Nanobody mutations at a helical site on an Anaerotignum DUF7662 protein

The site on the DUF7662 domain-containing protein from Anaerotignum posed a mixed chemical problem. Its helices placed aromatic and aliphatic side chains beside glutamates, so a binder had to cover nonpolar surface while accommodating charged groups that are costly to remove from water.

Target sequence: MKKYLPLYEFLCASQKESIRFTFLEIENILESRLPQSAYIYREWWANGGHVQADAWLNAGYQVETVDLVTHCVVFSKCSKS

Starting nanobody sequence: QVQLQESGGGLVQAGGSLRLSCAASGNPYSLRVMGWYRQAPGKEREFVAAILTNGFADYADSVKGRFTISRDNAKNTVYLQMNSLKPEDTAVYYCASYSRKYWGQGTQVTVSS

All structures and effects on binding were computed, and none was measured. Residues were numbered sequentially along each chain, not by an antibody scheme.

In the starting model, the binder's CDR1 loop met target Glu9 and Phe10, while CDR2 covered target Phe10 and reached Asn28, Ile29 and Glu31. CDR3 and the framework lay along target Cys12 to Lys16. Each variant was made from the running best, initially this design, and compared with it.

1. Binder Ala50 to Leu changed a CDR2 residue that rested against target Phe10. Predicted affinity fell. Leucine kept that contact and reached target Ala13 and Ser14, and binder Arg100 also met Ala13. However, binder Val33 left target Phe10 and binder Asn54 lost its packing against target Glu31, suggesting that the added bulk displaced other parts of the interface.

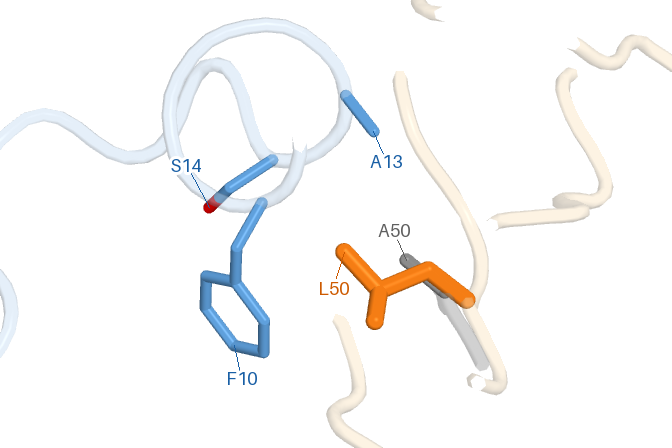
Binder Ala50 to Leu, with the old side chain in gray, the new one in orange, and target Phe10, Ala13 and Ser14 in blue. Throughout, dashed lines are the polar contacts of just the one model drawn; the text goes by what most predictions agree on, which may be fewer bonds.

2. Binder Arg32 to Tyr replaced a CDR1 residue that lay against target Glu9 and formed a salt bridge with it. The variant was a far poorer predicted binder. Tyrosine touched target Pro6 instead, binder Val33 lost contact with target Phe10, and binder Asn54 lost a hydrogen bond to target Asn28. The neutral ring probably could not make up for the missing charge pair.

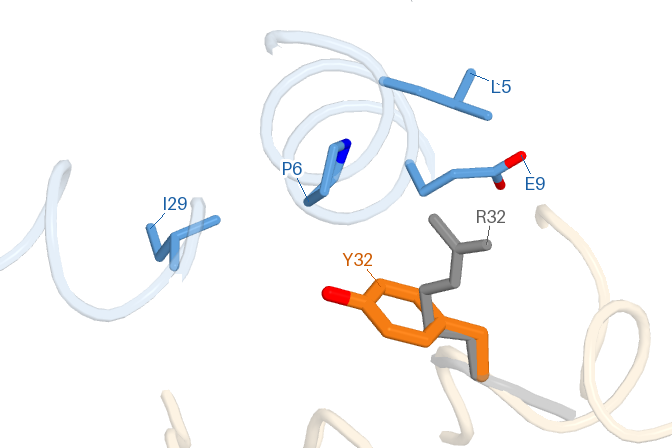
Binder Arg32 to Tyr beside target Leu5, Pro6, Glu9 and Ile29.

3. Binder Phe56 to Asn altered a CDR2 ring nestled among target Phe10, Phe21, Glu25, Asn28 and Ile29. Predicted affinity fell sharply. The variant could not be placed reliably on the target, plausibly because a small polar amide could not cover the largely nonpolar patch beneath the ring.

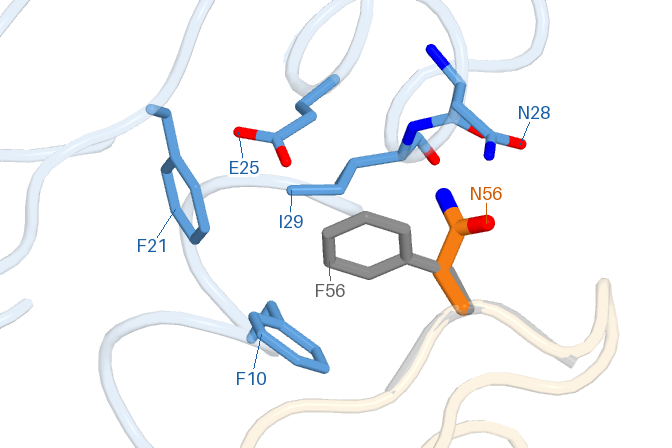
Binder Phe56 to Asn, overlaid on the earlier pose, with target Phe10, Phe21, Glu25, Asn28 and Ile29.

4. Binder Tyr29 to Ser shortened a CDR1 side chain that only grazed target Glu9. The mutation was predicted to improve binding and entered the running best. Serine made no persistent contact with the target, so the contacts did not explain the gain.

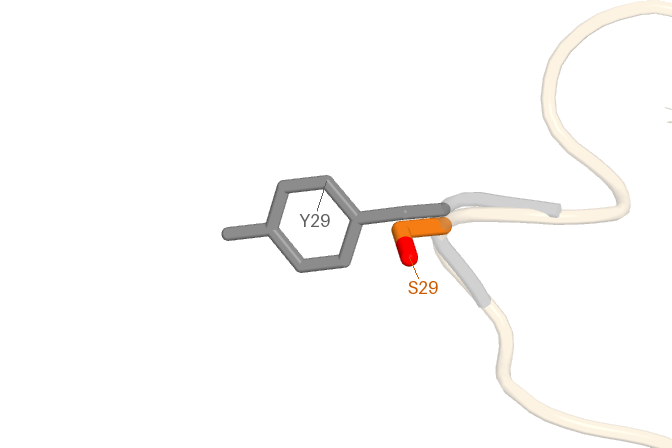
Binder Tyr29 to Ser, with no target residue near enough to be drawn.

5. Binder Asn54 to Asp changed a CDR2 amide that hydrogen-bonded to the backbone and side chain of target Asn28 and to target Glu31, against which it also packed. The predicted effect was strongly negative, and the binding arrangement became uncertain. Aspartate has a similar shape but lacks the amide's hydrogen-bond donor, and its charge was probably repelled by Glu31.

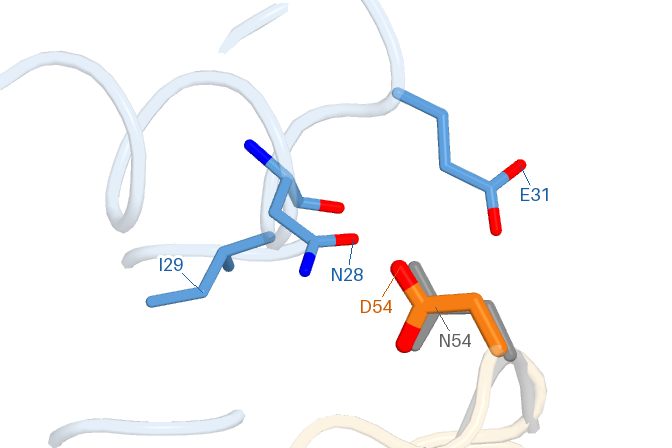
Binder Asn54 to Asp, overlaid on the earlier pose, with target Asn28, Ile29 and Glu31.

6. Binder Phe56 to Lys put a flexible cation in place of the ring that contacted target Phe10, Phe21, Glu25, Asn28 and Ile29. This was expected to hurt binding greatly. No dependable pose emerged. Although target Glu25 offered an opposite charge, burying lysine among nonpolar side chains probably cost more than any pairing could return.

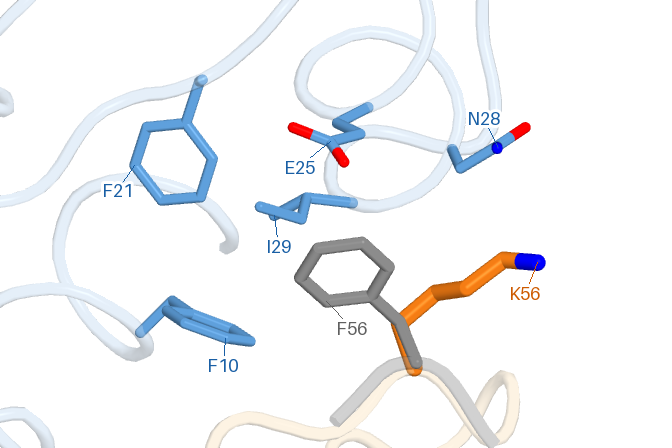
Binder Phe56 to Lys among target Phe10, Phe21, Glu25, Asn28 and Ile29.

7. Binder Arg100 to Ile replaced a CDR3 residue that hydrogen-bonded to the backbone of target Cys12. The result was a poorer predicted binder. Isoleucine formed no lasting target contact, consistent with its shorter reach and lack of a side-chain donor.

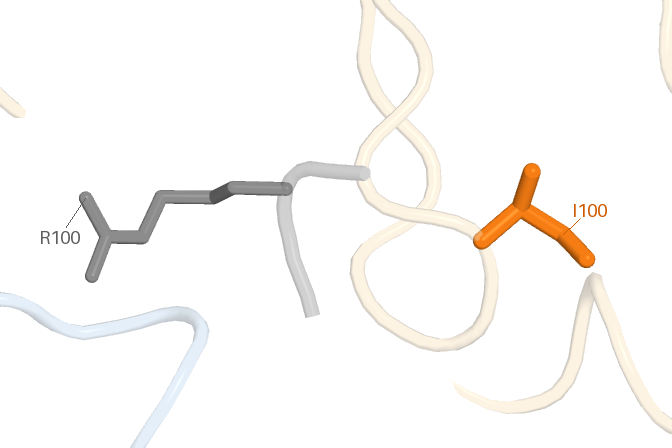
Binder Arg100 to Ile, with the earlier binder overlaid on the new pose and no target residue near enough to be drawn.

8. Binder Arg32 to Lys exchanged one cation for another at the salt bridge with target Glu9. Predicted affinity fell steeply, and the complex could not be modelled with confidence. Positive charge alone was apparently insufficient, and the site may have required arginine's reach and its flat guanidinium group, which can engage both oxygens of a carboxylate.

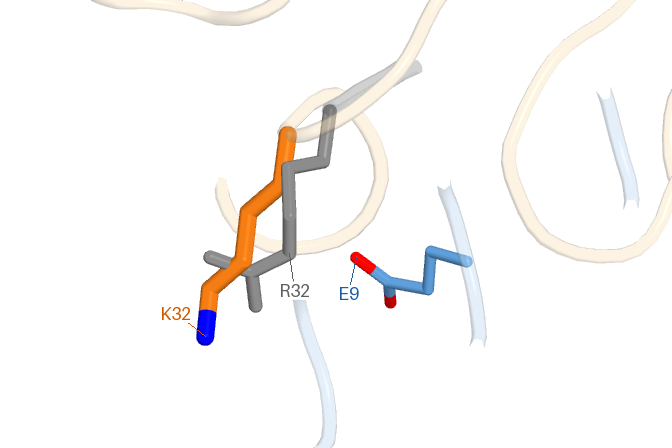
Binder Arg32 to Lys beside target Glu9.

9. Binder Phe56 to Leu substituted an aliphatic side chain for the ring lying against target Phe10, Phe21, Glu25, Asn28 and Ile29. It was predicted to impair binding severely. The variant's placement was unreliable, as with asparagine and lysine. Because leucine is also hydrophobic, this suggested that the ring's size and flat aromatic face mattered.

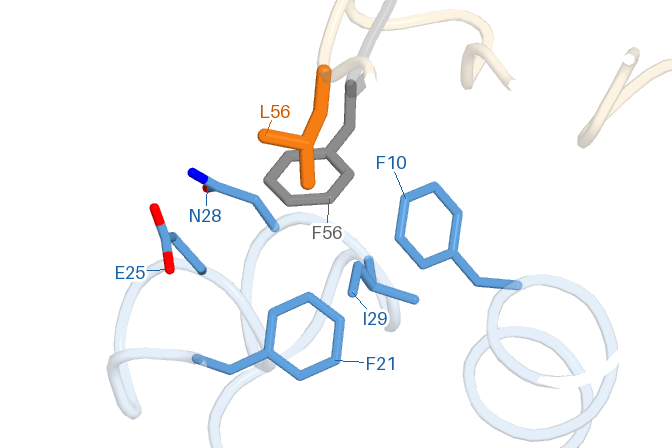
Binder Phe56 to Leu among target Phe10, Phe21, Glu25, Asn28 and Ile29.

10. Binder Asn54 to Gly removed the side chain that hydrogen-bonded to target Asn28 and Glu31. The variant was a much poorer predicted binder. Glycine only brushed Glu31, and binder Phe56 lost contact with target Asn28. As with aspartate, the missing amide donor was a likely cause, perhaps compounded here by a looser loop.

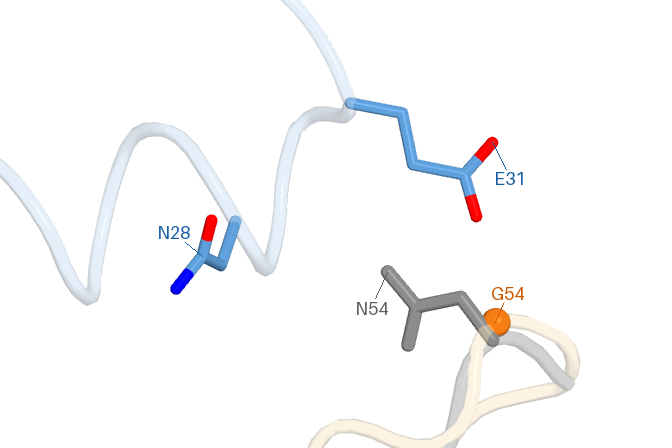
Binder Asn54 to Gly beside target Asn28 and Glu31.

11. Binder Ile51 to Pro changed a CDR2 residue in marginal contact with target Phe10. The predicted effect was large and negative, and no binding mode could be assigned confidently. So slight a contact did not explain the loss. Proline restricts the backbone and removes its amide hydrogen, which may have distorted the strand supporting binder Leu52, Asn54 and Phe56.

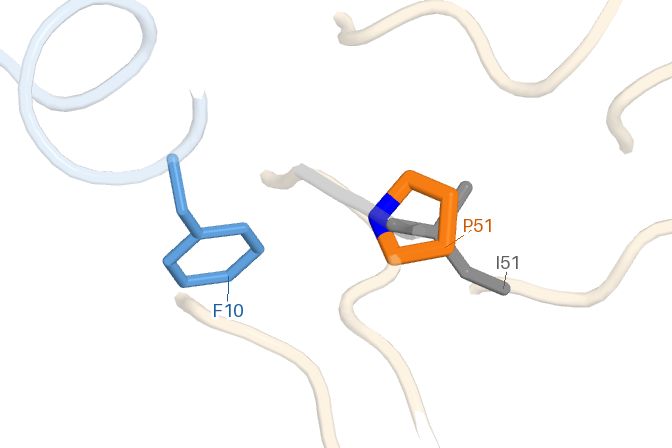
Binder Ile51 to Pro, overlaid on the earlier pose, with target Phe10.

12. Binder Arg100 to Ser placed a small hydroxyl side chain where arginine had bonded to the backbone of target Cys12. Predicted affinity fell. Like isoleucine, serine had no sustained contact with the target. It can donate a hydrogen bond, but was probably too short to span the gap.

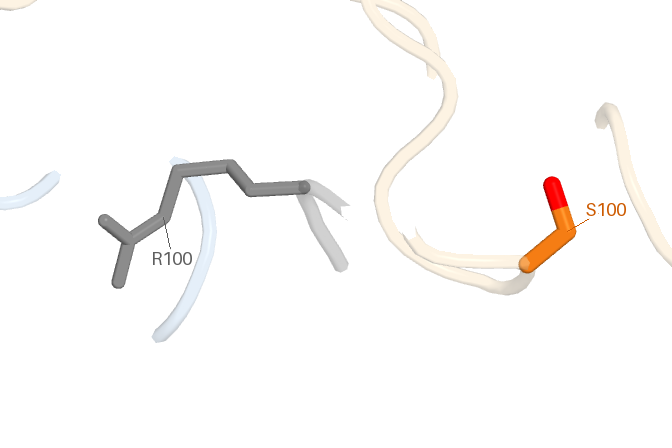
Binder Arg100 to Ser, with the earlier binder overlaid on the new pose and no target residue near enough to be drawn.

13. Binder Ala50 to Pro introduced a cyclic residue where a methyl group had touched target Phe10. The mutation was expected to hurt binding. Proline still met Phe10, but binder Phe47 in the framework lost contact with target Ala13. Together with the leucine result, this suggested that extra bulk or backbone strain here disturbed the surrounding fit.

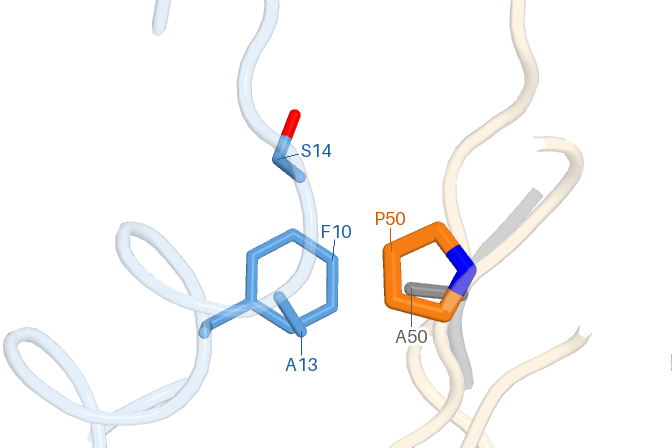
Binder Ala50 to Pro beside target Phe10, Ala13 and Ser14.

14. Binder Arg32 to Gln substituted a neutral amide for the salt-bridge partner of target Glu9. It was predicted to impair binding greatly, and left the pose in doubt. Glutamine offered hydrogen bonds without charge, while lysine had offered charge with a different geometry, so arginine's combination of charge and shape appeared important.

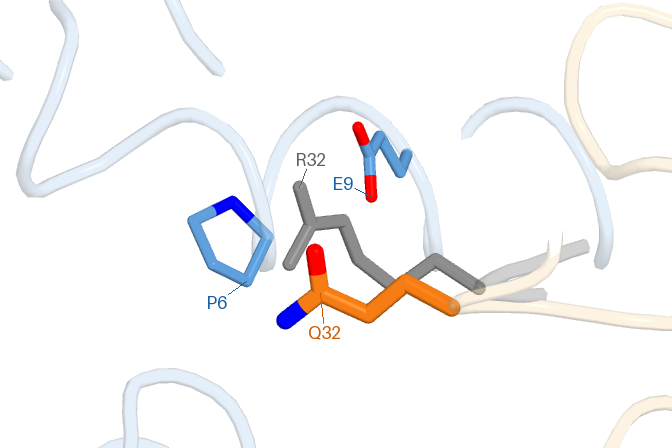
Binder Arg32 to Gln beside target Pro6 and Glu9.

15. Binder Ser99 to Thr added a methyl group to a CDR3 residue that lay against target Cys12. Predicted affinity rose, and Thr99 joined Ser29 in the running best. Threonine itself kept no consistent target contact, leaving the gain without a direct explanation. Its branched side chain may have favored a more suitable loop shape.

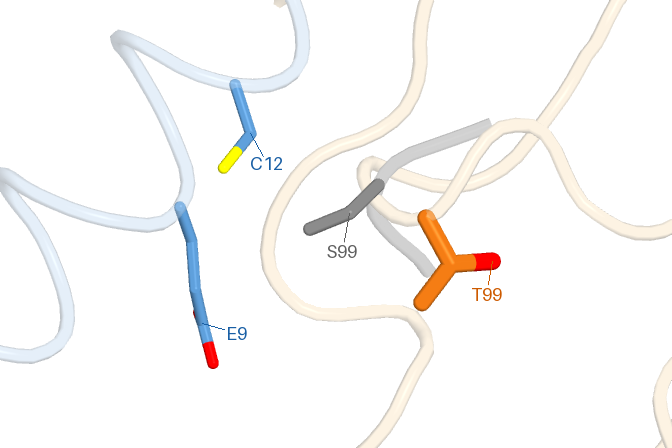
Binder Ser99 to Thr beside target Glu9 and Cys12.

16. Binder Asn54 to Gly, now with Thr99 present, again removed the amide bonded to target Asn28 and Glu31. The predicted effect was negative, though less so than before. Glycine made only glancing contact with Glu31, and binder Tyr98 lost its contact with target Tyr8. The missing hydrogen bonds remained the likeliest cause.

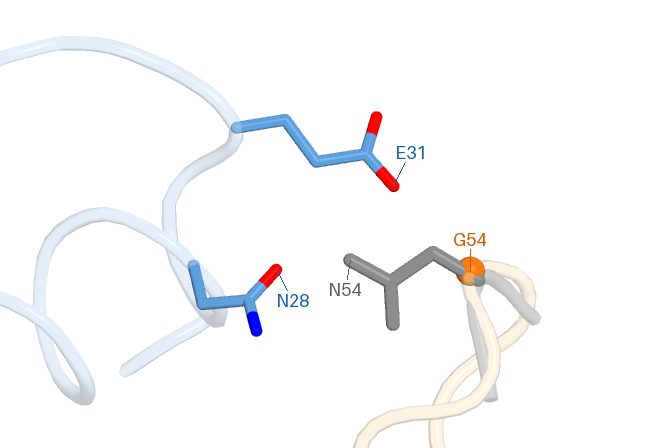
Binder Asn54 to Gly with target Asn28 and Glu31.

17. Binder Leu52 to Lys changed a CDR2 side chain seated against target Phe10 and Ile29. Predicted affinity fell by a wide margin, and no trustworthy placement was found. These nonpolar partners probably could not compensate a charged amine for its loss of water.

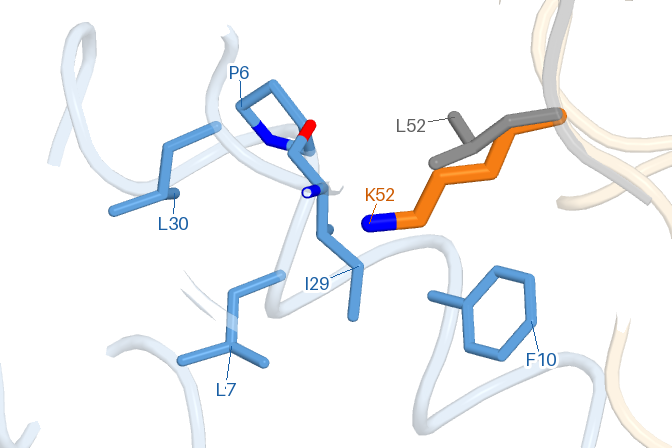
Binder Leu52 to Lys, overlaid on the earlier pose, with target Pro6, Leu7, Phe10, Ile29 and Leu30.

18. Binder Tyr98 to Asn replaced a CDR3 ring that, in the running best, lay across target Tyr8, Glu9 and Cys12. The variant was a poorer predicted binder. Asparagine maintained no regular contact with the target, presumably because it lacked the breadth to cover that face of the helix.

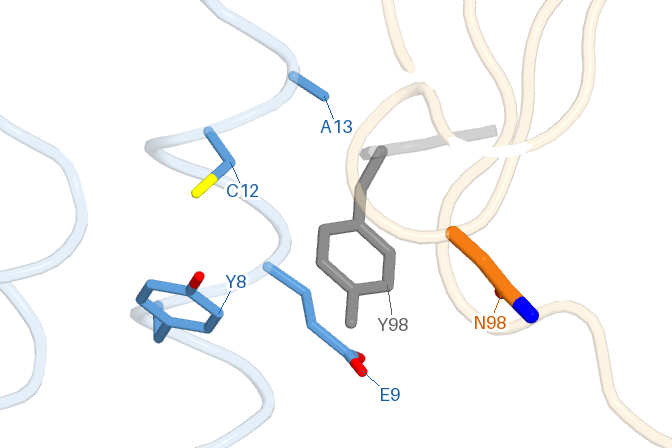
Binder Tyr98 to Asn beside target Tyr8, Glu9, Cys12 and Ala13.

19. Binder Arg100 to Ser was repeated with Thr99 present, where arginine bonded to the backbone of target Cys12 and also rested on target Gln15. It was expected to hurt binding greatly, more than it had earlier. Serine held no stable target contact, binder Tyr98 lost target Tyr8 and Glu9, and binder Phe56 lost target Asn28. Arginine may therefore have anchored CDR3 and helped to seat the wider interface.

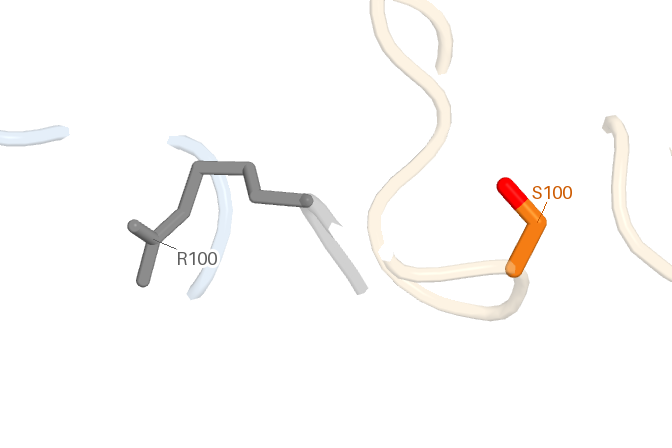
Binder Arg100 to Ser, with the previous binder superimposed on the new pose and no target residue close enough to show.

The best design overall carried Tyr29 to Ser and Ser99 to Thr. It was a far better predicted binder than the starting nanobody, and its interface was modelled with confidence.

Final nanobody sequence: QVQLQESGGGLVQAGGSLRLSCAASGNPSSLRVMGWYRQAPGKEREFVAAILTNGFADYADSVKGRFTISRDNAKNTVYLQMNSLKPEDTAVYYCASYTRKYWGQGTQVTVSS

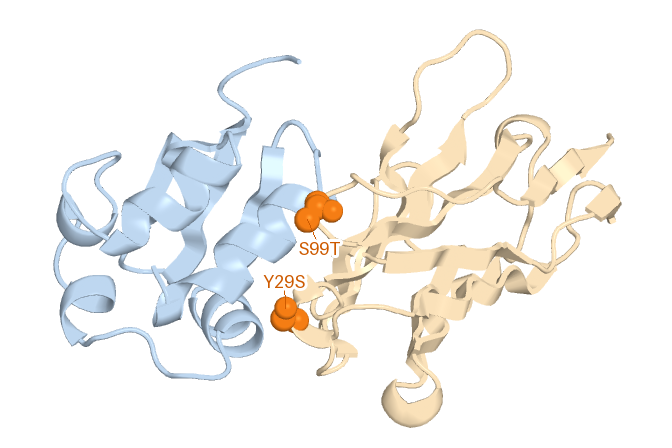
The whole final complex, with the target in pale blue, the binder in pale orange, and the side chains of binder Ser29 and Thr99 as orange spheres.

The predictions favored a nonpolar center flanked by specific polar contacts. The center called for aromatic Phe56 and aliphatic Leu52 on the binder, covering target Phe10 and Ile29, with small binder Ala50 alongside. Around it, binder Arg32 paired with target Glu9, the amide of binder Asn54 bonded to target Asn28 and Glu31, binder Arg100 reached the backbone of target Cys12, and the ring of binder Tyr98 lay along the helix. Binder Val33, Tyr37, Phe47, Asp58 and Tyr59 also made contacts, including a salt bridge from Asp58 to target Lys16, but were never varied.

Both predicted gains came from small polar binder residues, Ser29 and Thr99, that had no persistent target contact of their own. The predictions thus favored adjusting such peripheral loop positions while preserving the main contacts. On the binder, they disfavored lysine in the nonpolar center, aspartate or glycine at position 54, added bulk at 50, proline at 50 or 51, shorter side chains at 98 and 100, and even the conservative exchanges Arg32 to Lys and Phe56 to Leu.